Student: What surface does this antibody Fv cover on its target, a Kazachstania protein with a tRNA-splicing endonuclease subunit Sen15 domain?

The target sequence is: MSVDRDSIEWLVQTNLLHFQKWKNVEVQDRSLSWKDRKIKLLKGSPPQSSSEDNLDENGTIEEYILPVSLSQYNEQYLTLECLDEVYKQLCDPFTERLLLAIVNDDGTIVFYYIYKGIHGPGKV

The starting Fv is: VH: QVQLVQSGAEVKKPGASVKVSCKASGYDLNFSVFHWVRQAPGQGLEWMGYILYGIGWTNYHQNFKDRVTMTRDTSISTAYMELSRLRSDDTAVYYCARANILEPNGNGFDPWGQGTTVTVSS VL: DIVMSQSPSSLSASVGDRVTITCKSSQSLYQAANNKNTLAWYQQKPGKSPKLLIYWASSRASGVPDRFSGSGSGTDFTLTISSLQPEDFATYYCQQSARGPTFGQGTKLEIK

This is the structural model for those sequences.
Amino acid sequence: MSVDRDSIEWLVQTNLLHFQKWKNVEVQDRSLSWKDRKIKLLKGSPPQSSSEDNLDENGTIEEYILPVSLSQYNEQYLTLECLDEVYKQLCDPFTERLLLAIVNDDGTIVFYYIYKGIHGPGKV
Amino acid sequence: QVQLVQSGAEVKKPGASVKVSCKASGYDLNFSVFHWVRQAPGQGLEWMGYILYGIGWTNYHQNFKDRVTMTRDTSISTAYMELSRLRSDDTAVYYCARANILEPNGNGFDPWGQGTTVTVSS
Amino acid sequence: DIVMSQSPSSLSASVGDRVTITCKSSQSLYQAANNKNTLAWYQQKPGKSPKLLIYWASSRASGVPDRFSGSGSGTDFTLTISSLQPEDFATYYCQQSARGPTFGQGTKLEIK
Repeated sequence: MSVDRDSIEWLVQTNLLHFQKWKNVEVQDRSLSWKDRKIKLLKGSPPQSSSEDNLDENGTIEEYILPVSLSQYNEQYLTLECLDEVYKQLCDPFTERLLLAIVNDDGTIVFYYIYKGIHGPGKV
Repeated sequence: QVQLVQSGAEVKKPGASVKVSCKASGYDLNFSVFHWVRQAPGQGLEWMGYILYGIGWTNYHQNFKDRVTMTRDTSISTAYMELSRLRSDDTAVYYCARANILEPNGNGFDPWGQGTTVTVSS
Repeated sequence: DIVMSQSPSSLSASVGDRVTITCKSSQSLYQAANNKNTLAWYQQKPGKSPKLLIYWASSRASGVPDRFSGSGSGTDFTLTISSLQPEDFATYYCQQSARGPTFGQGTKLEIK
């Protein structure tokens, strides 16, 4: 195991706050037990110039972030079922997307939005 | 690099289904997002949906959500798009195209498959 | 959907001309997490698959000649071909990937 999950949450939080200039990025208290590991999300607000620019009466746009190590992604730890449970148990009901944060072995982080959307009939 | 080779042309009757394959070569397929895009004769490009190859997660455009299924078979490095209840206005060239989560091309689609012509006629 | 509007729908030009094609999106394409505008440009010749020219609004894809350049941010984007060559007569599409991808309607570039 190359990277502790608690360690990658801190790396992603630090990157978002200090390099990407997000606001109020916090590791959420709720967790999902999945295949003998715990999944925790981060939640925070991107800077004002994000691709989502609707700031309605419901307040500031907040995003959920799912940190994973490169090895966890390669082991297929994240499955269709896993992501369904993450949305169901760890996100607000109206959440449309998650920001996947893949932490590479060298500590660099790749961010990719996964949209809840409509997905196929099969579970993997 | 990565190359995408699609299955051959299809002629179908209205009401039938078609399943187009997209065989990939190369490494890092777990980080690939396979998009399906179609182009009716003389028309522009219409995005249909994607599948994240590594995890099987899909996202379909609303216009196709009730008729399309995107899958992949990791044992043969192949992605599939199946469109059911075909209509004459589904006549088009269907492309698979790849993006990489690790962003060597910033979510741009590269490469594209050669296209599969599907003709729907009675 | 994010609506992508290209202008013009078609144009005629001569070899050596400088050409500008614009693309406007109904929402900002800036992704703060990546600090990038998620806008791509494609070239398509008749009977061929599209070819990626530009990604992240302004980065040239591998093997794309220097005469192609992209610019813009937020909702307004431009593809410029600085000196047209005979092989540049094609249809050009912009595409966003800030959300589920959508394409502009295309700009047909024809020889004058």

Tutor: It covers strands rich in aromatic and aliphatic side chains, plus neighboring helices and loops. Every structure and outcome here reflects a computed picture of the interface, and none is a laboratory measurement. Numbering runs sequentially along each chain, not by an antibody scheme.

Student: Let's compare each mutant with the best so far, the parent sequence. VH V33Y replaces a CDR-H1 valine resting against target Tyr112. Does it weaken the interaction?

Tutor: Yes, predicted binding weakens, so valine stays. The mutant cannot be placed reliably on the target; perhaps tyrosine is too bulky here.

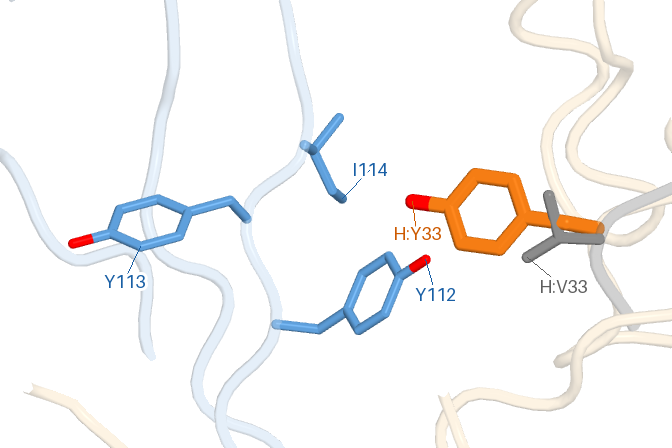
VH V33Y is shown near target Tyr112, Tyr113 and Ile114, with the old side chain gray, the new one orange and target residues blue. Throughout, dashed lines are the polar contacts of just the one model drawn; a bond that most other predictions lack is treated as absent in the text.

Student: VL Y30R replaces a CDR-L1 tyrosine lying against target Ser49. Should it go into affinity maturation?

Tutor: No, it seems to undermine modelled binding. No trustworthy bound arrangement emerges, so I can only suggest that a flat ring suits this target loop better than a flexible, charged chain.

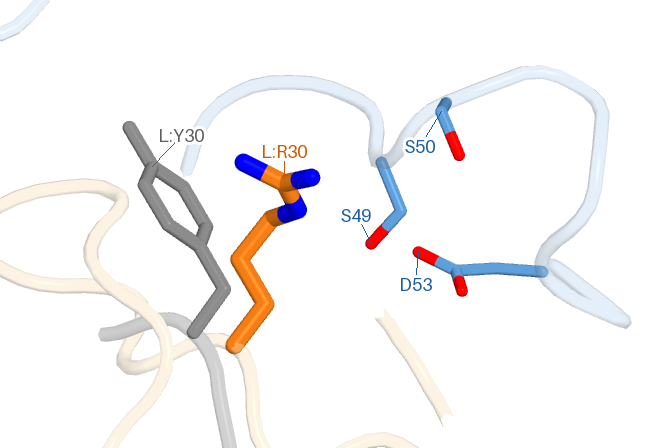
VL Y30R is shown with target Ser49, Ser50 and Asp53.

Student: VL Ala33, also in CDR-L1, touches target Leu99 and Phe111. With A33Y, would the binder hold on more firmly?

Tutor: No, less firmly by prediction, so alanine stays. The binder's position becomes uncertain, possibly because the ring crowds the target strands.

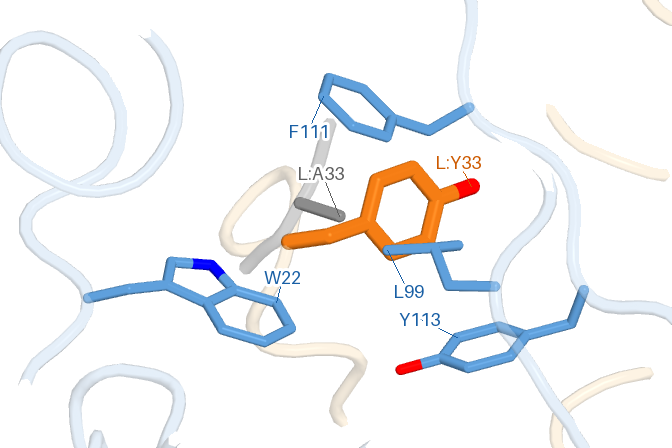
VL A33Y is shown with target Trp22, Leu99, Phe111 and Tyr113.

Student: VH G106Q replaces a CDR-H3 glycine with no lasting target contact. Does it weaken the interaction?

Tutor: No, the predicted interaction tightens, and this becomes the parent sequence. The glutamine lies against target Tyr112, probably filling space that glycine leaves empty. That seems to outweigh VH Tyr60 losing touch with target His119 and Gly120.

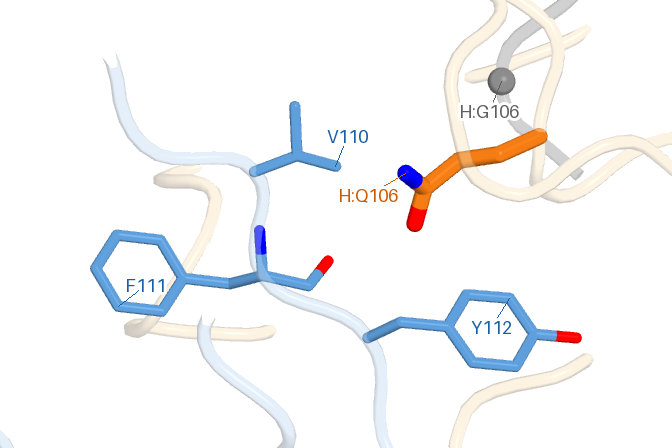
VH G106Q is shown with target Val110, Phe111 and Tyr112.

Student: VH Asp28 in CDR-H1 only grazes target Asn74. Should D28N go into affinity maturation?

Tutor: Yes, it seems to boost computed binding, and it joins the parent sequence. The asparagine still just grazes Asn74, but VH Asn30 gains a hydrogen bond to that residue while losing its backbone bond to target Tyr73. VH Tyr60 regains target His119, whereas VH Phe31 and VL Arg99 lose target Ile102 and Tyr115, respectively. Removing the charge may help indirectly, by letting the loop settle differently.

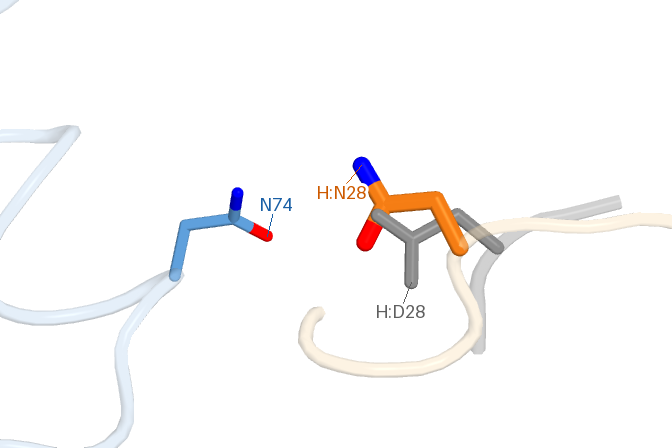
VH D28N is shown with target Asn74.

Student: VL A33L replaces the alanine against target Leu99 and Phe111. Would the grip be firmer?

Tutor: No, it is expected to loosen, so the change is dropped. Leucine keeps those contacts and reaches target Trp22, but VL Asn34 loses its hydrogen bond to the backbone of target Phe111. The added packing may not repay the disturbance to the loop.

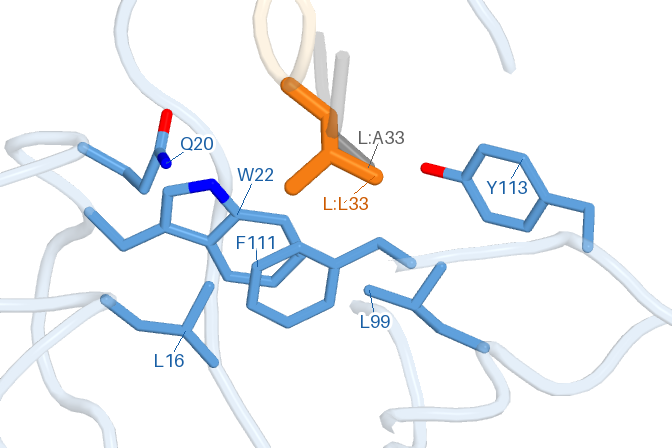
VL A33L is shown with target Trp22, Leu99 and Phe111.

Student: VH Gly54 in CDR-H2 brushes target Gln76. Does G54P weaken the interaction?

Tutor: Yes, the modelled interaction weakens, and glycine stays. Proline meets target Tyr73, but VH Asn30 and Phe31 lose contacts with target Asn74, and VH Leu52 leaves target Ile114. Proline restricts the backbone, which plausibly shifts its neighbors.

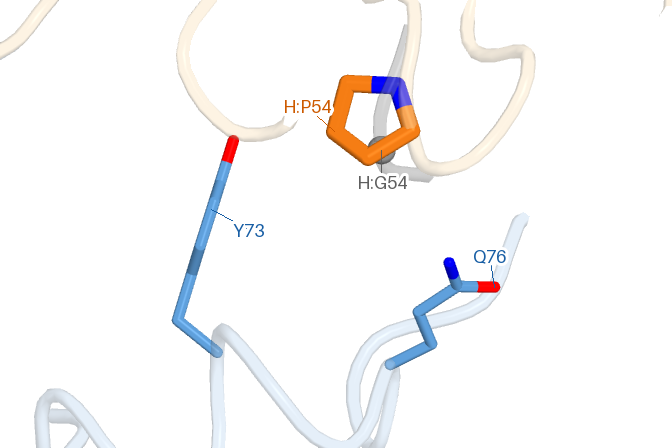
VH G54P is shown with target Tyr73 and Gln76.

Student: VL A33W puts tryptophan where alanine meets target Leu99 and Phe111. Does it belong in the maturation round?

Tutor: No, it appears to undermine predicted binding. The ring touches target Trp22, Phe111 and Tyr113 but gives up Leu99. VL Asn34 again loses its hydrogen bond, and VH Gln106 comes off target Tyr112, suggesting that the bulk disturbs both chains.

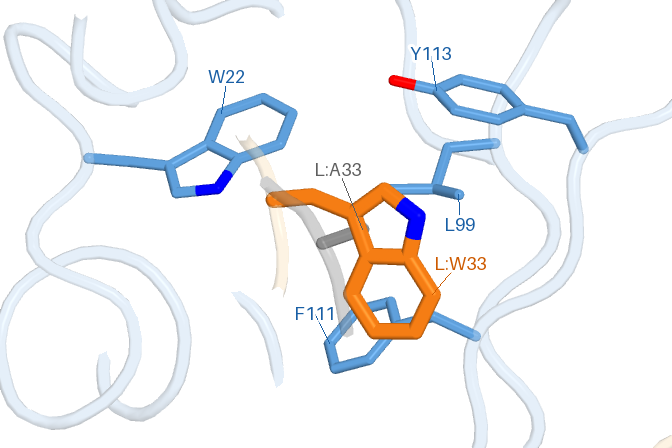
VL A33W is shown with target Trp22, Leu99, Phe111 and Tyr113.

Student: VL Arg99 in CDR-L3 forms a salt bridge with target Asp53 in this parent sequence. Would R99N hold the target more firmly?

Tutor: No, about as firmly as before in the prediction, so arginine remains. Asparagine trades the salt bridge for contact with target Tyr115, perhaps an even exchange.

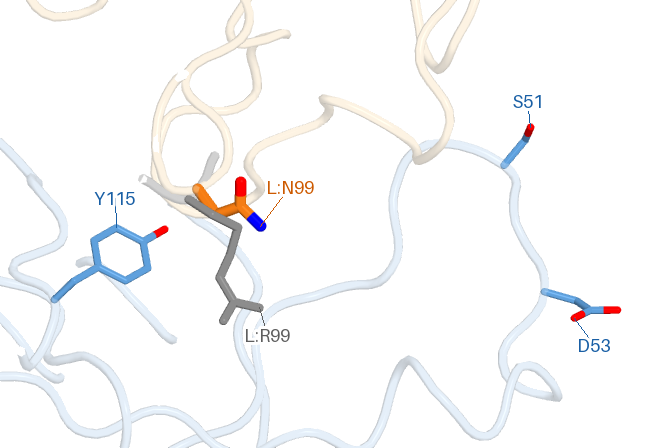
VL R99N is shown with target Ser51, Asp53 and Tyr115.

Student: Its neighbor, VL Gly100, has no consistent target contact. Does G100L weaken the interaction?

Tutor: No, the predicted interaction tightens greatly, making this the parent sequence. Leucine settles against target Tyr115, while VH Asn59 gains packing with that tyrosine and a hydrogen bond to its backbone. A nonpolar side chain suits an aromatic ring, and engaging Tyr115 from both chains probably explains the gain.

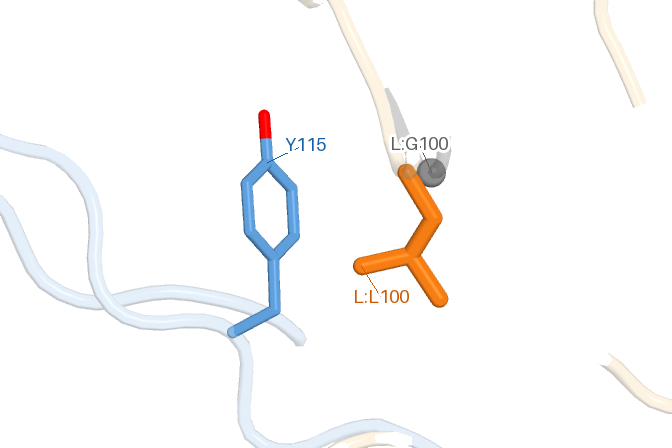
VL G100L is shown with target Tyr115.

Student: VL Arg99 now sits near target Arg97, another positive charge. Should R99P go into affinity maturation?

Tutor: It is optional; computed binding seems unaffected, and the parent sequence stands. Proline removes the possible repulsion but only skims target Tyr115. VH Asn59 stops packing there and gains a hydrogen bond to the backbone of target Ile118, so the effects may cancel.

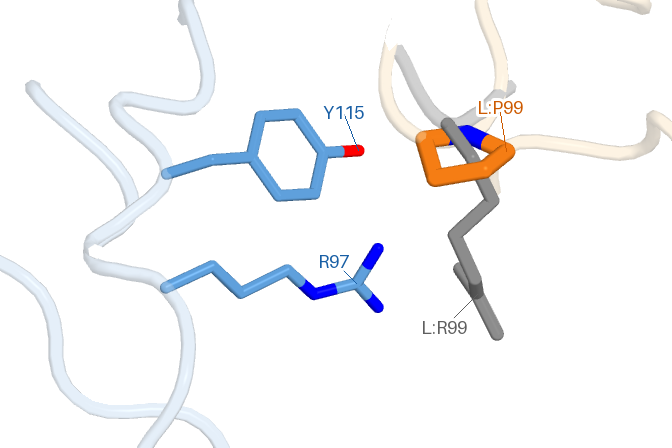
VL R99P is shown with target Arg97 and Tyr115.

Student: VL Ala33 now rests on target Leu99 alone. Would A33I give a firmer hold?

Tutor: No, the expected hold is about the same, so alanine stays. Isoleucine touches target Gln20, Trp22, Leu99 and Phe111, while VL Asn34 loses its hydrogen bond. Packing may offset that loss here, though the contacts don't clearly explain why isoleucine fares better than leucine, and their parent sequences differ.

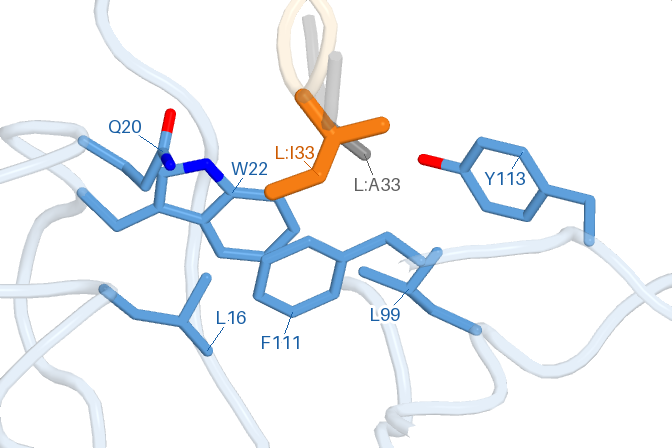
VL A33I is shown with target Gln20, Trp22, Leu99 and Phe111.

Student: VL Ala98 in CDR-L3 hydrogen-bonds through its backbone to target Tyr115. Does A98V weaken the interaction?

Tutor: No, the modelled interaction is essentially unaffected, and alanine is retained. Valine keeps the bond and adds no packing, so the backbone is probably what matters here.

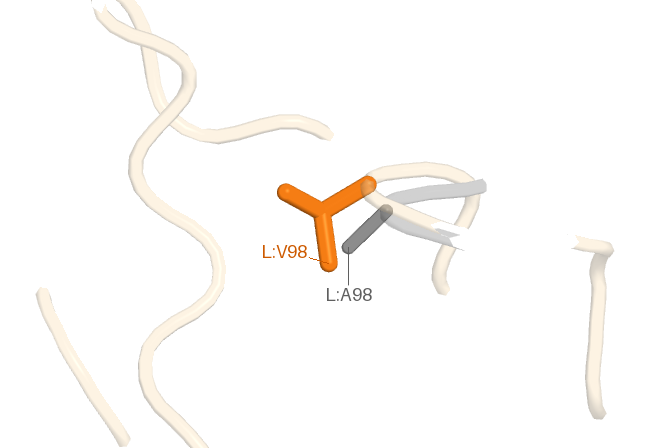
VL A98V is shown with no target residue near enough to draw.

Student: VH Thr58 in CDR-H2 lightly touches target His119. Should T58Y enter the maturation round?

Tutor: It is optional; predicted binding seems unchanged, and it isn't carried forward. Tyrosine lies against target Leu80 and His119, and its backbone hydrogen-bonds to the histidine. These added contacts leave the lack of gain unexplained.

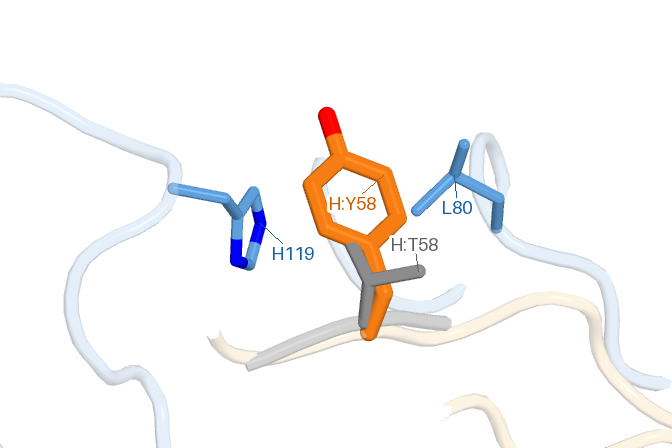
VH T58Y is shown with target Leu80 and His119.

Student: VH Ile55 in CDR-H2 nestles among target Tyr73, Leu78, Thr79 and Leu83. With I55L, would the binder hold more firmly?

Tutor: No, less firmly by prediction, so isoleucine stays. Leucine keeps Tyr73 and Leu78 but misses Thr79 and Leu83. VH Asn30 also loses hydrogen bonds to target Gln76 and the Asn74 backbone. Both side chains are hydrophobic and equal in size, so branching likely decides the fit.

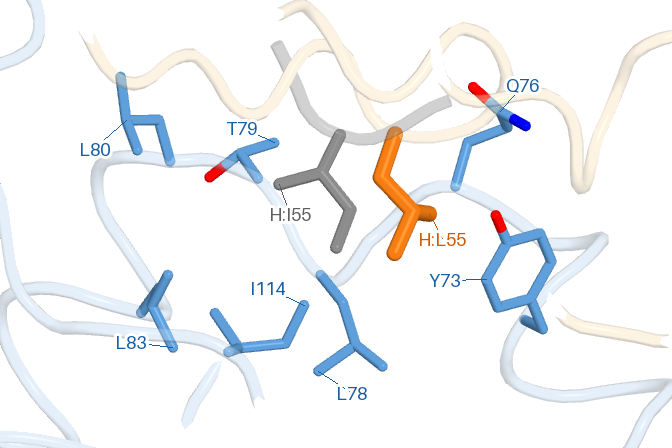
VH I55L is shown with target Tyr73, Leu78, Thr79 and Leu83.

Student: VH Asn59 in CDR-H2 touches target Tyr115 and hydrogen-bonds to its backbone. Does N59V weaken the interaction?

Tutor: No, computed binding is essentially unaffected, and the parent sequence is kept. Valine preserves the packing without the bond. A new hydrogen bond from VH Thr58 to the backbone of target Ile118 may compensate.

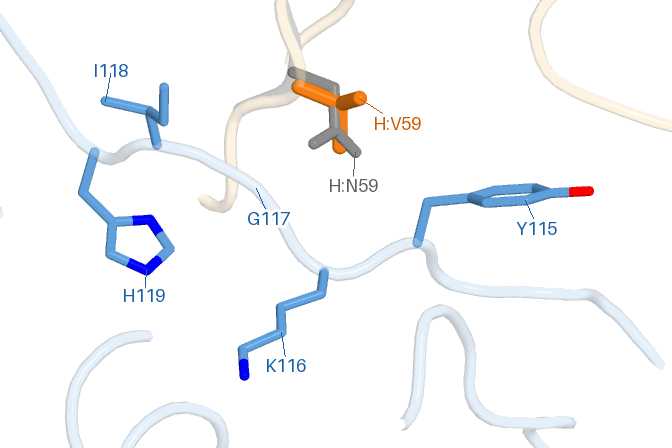
VH N59V is shown with target Tyr115, Ile118 and His119.

Student: Which design ranks best overall?

Tutor: The one with VH G106Q, VH D28N and VL G100L. It is predicted to bind far better than the start, with a confidently modelled interface.

Its sequence is: VH: QVQLVQSGAEVKKPGASVKVSCKASGYNLNFSVFHWVRQAPGQGLEWMGYILYGIGWTNYHQNFKDRVTMTRDTSISTAYMELSRLRSDDTAVYYCARANILEPNQNGFDPWGQGTTVTVSS VL: DIVMSQSPSSLSASVGDRVTITCKSSQSLYQAANNKNTLAWYQQKPGKSPKLLIYWASSRASGVPDRFSGSGSGTDFTLTISSLQPEDFATYYCQQSARLPTFGQGTKLEIK

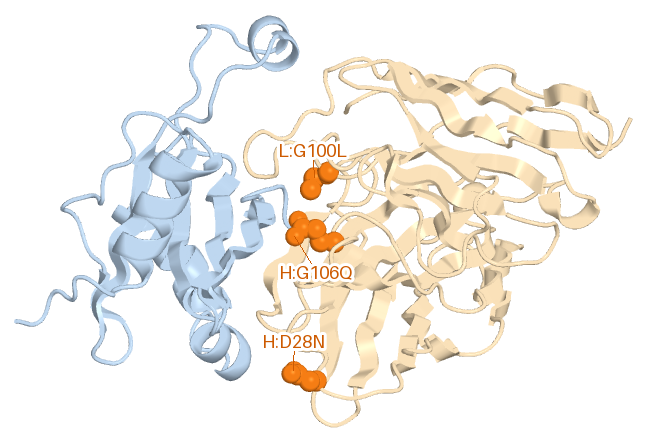
The final complex is shown with the target pale blue, the binder pale orange and the side chains that differ from the start as orange spheres.

Student: What does this target want from a binder?

Tutor: The predictions favor covering its strand tyrosines: nonpolar VL Leu100 on target Tyr115, and VH Ile101 and Gln106 on target Tyr112. Toward the target's helices, they place aromatic VH Phe31 against Leu70 and Tyr73, beta-branched VH Ile55 against Leu78 and Leu83, and broad VH Trp57 across Leu80, Leu83 and Tyr87, though no mutant probes Phe31 or Trp57.

They also favor neutral amides for hydrogen bonding. In the final complex, VH Asn28 and Asn30 bond to target Asn74, while VH Gln106 and VL Asn34 bond to the backbone of target Phe111.

They disfavor tyrosine at VH 33, proline at VH 54, leucine at VH 55 and arginine at VL 30. At VL 33, small alanine suffices and isoleucine is tolerated, but leucine, tyrosine and tryptophan fare worse. VH 58 and 59 and VL 98 and 99 accept the changes tried without benefit, and extra contact alone does not ensure better predicted binding.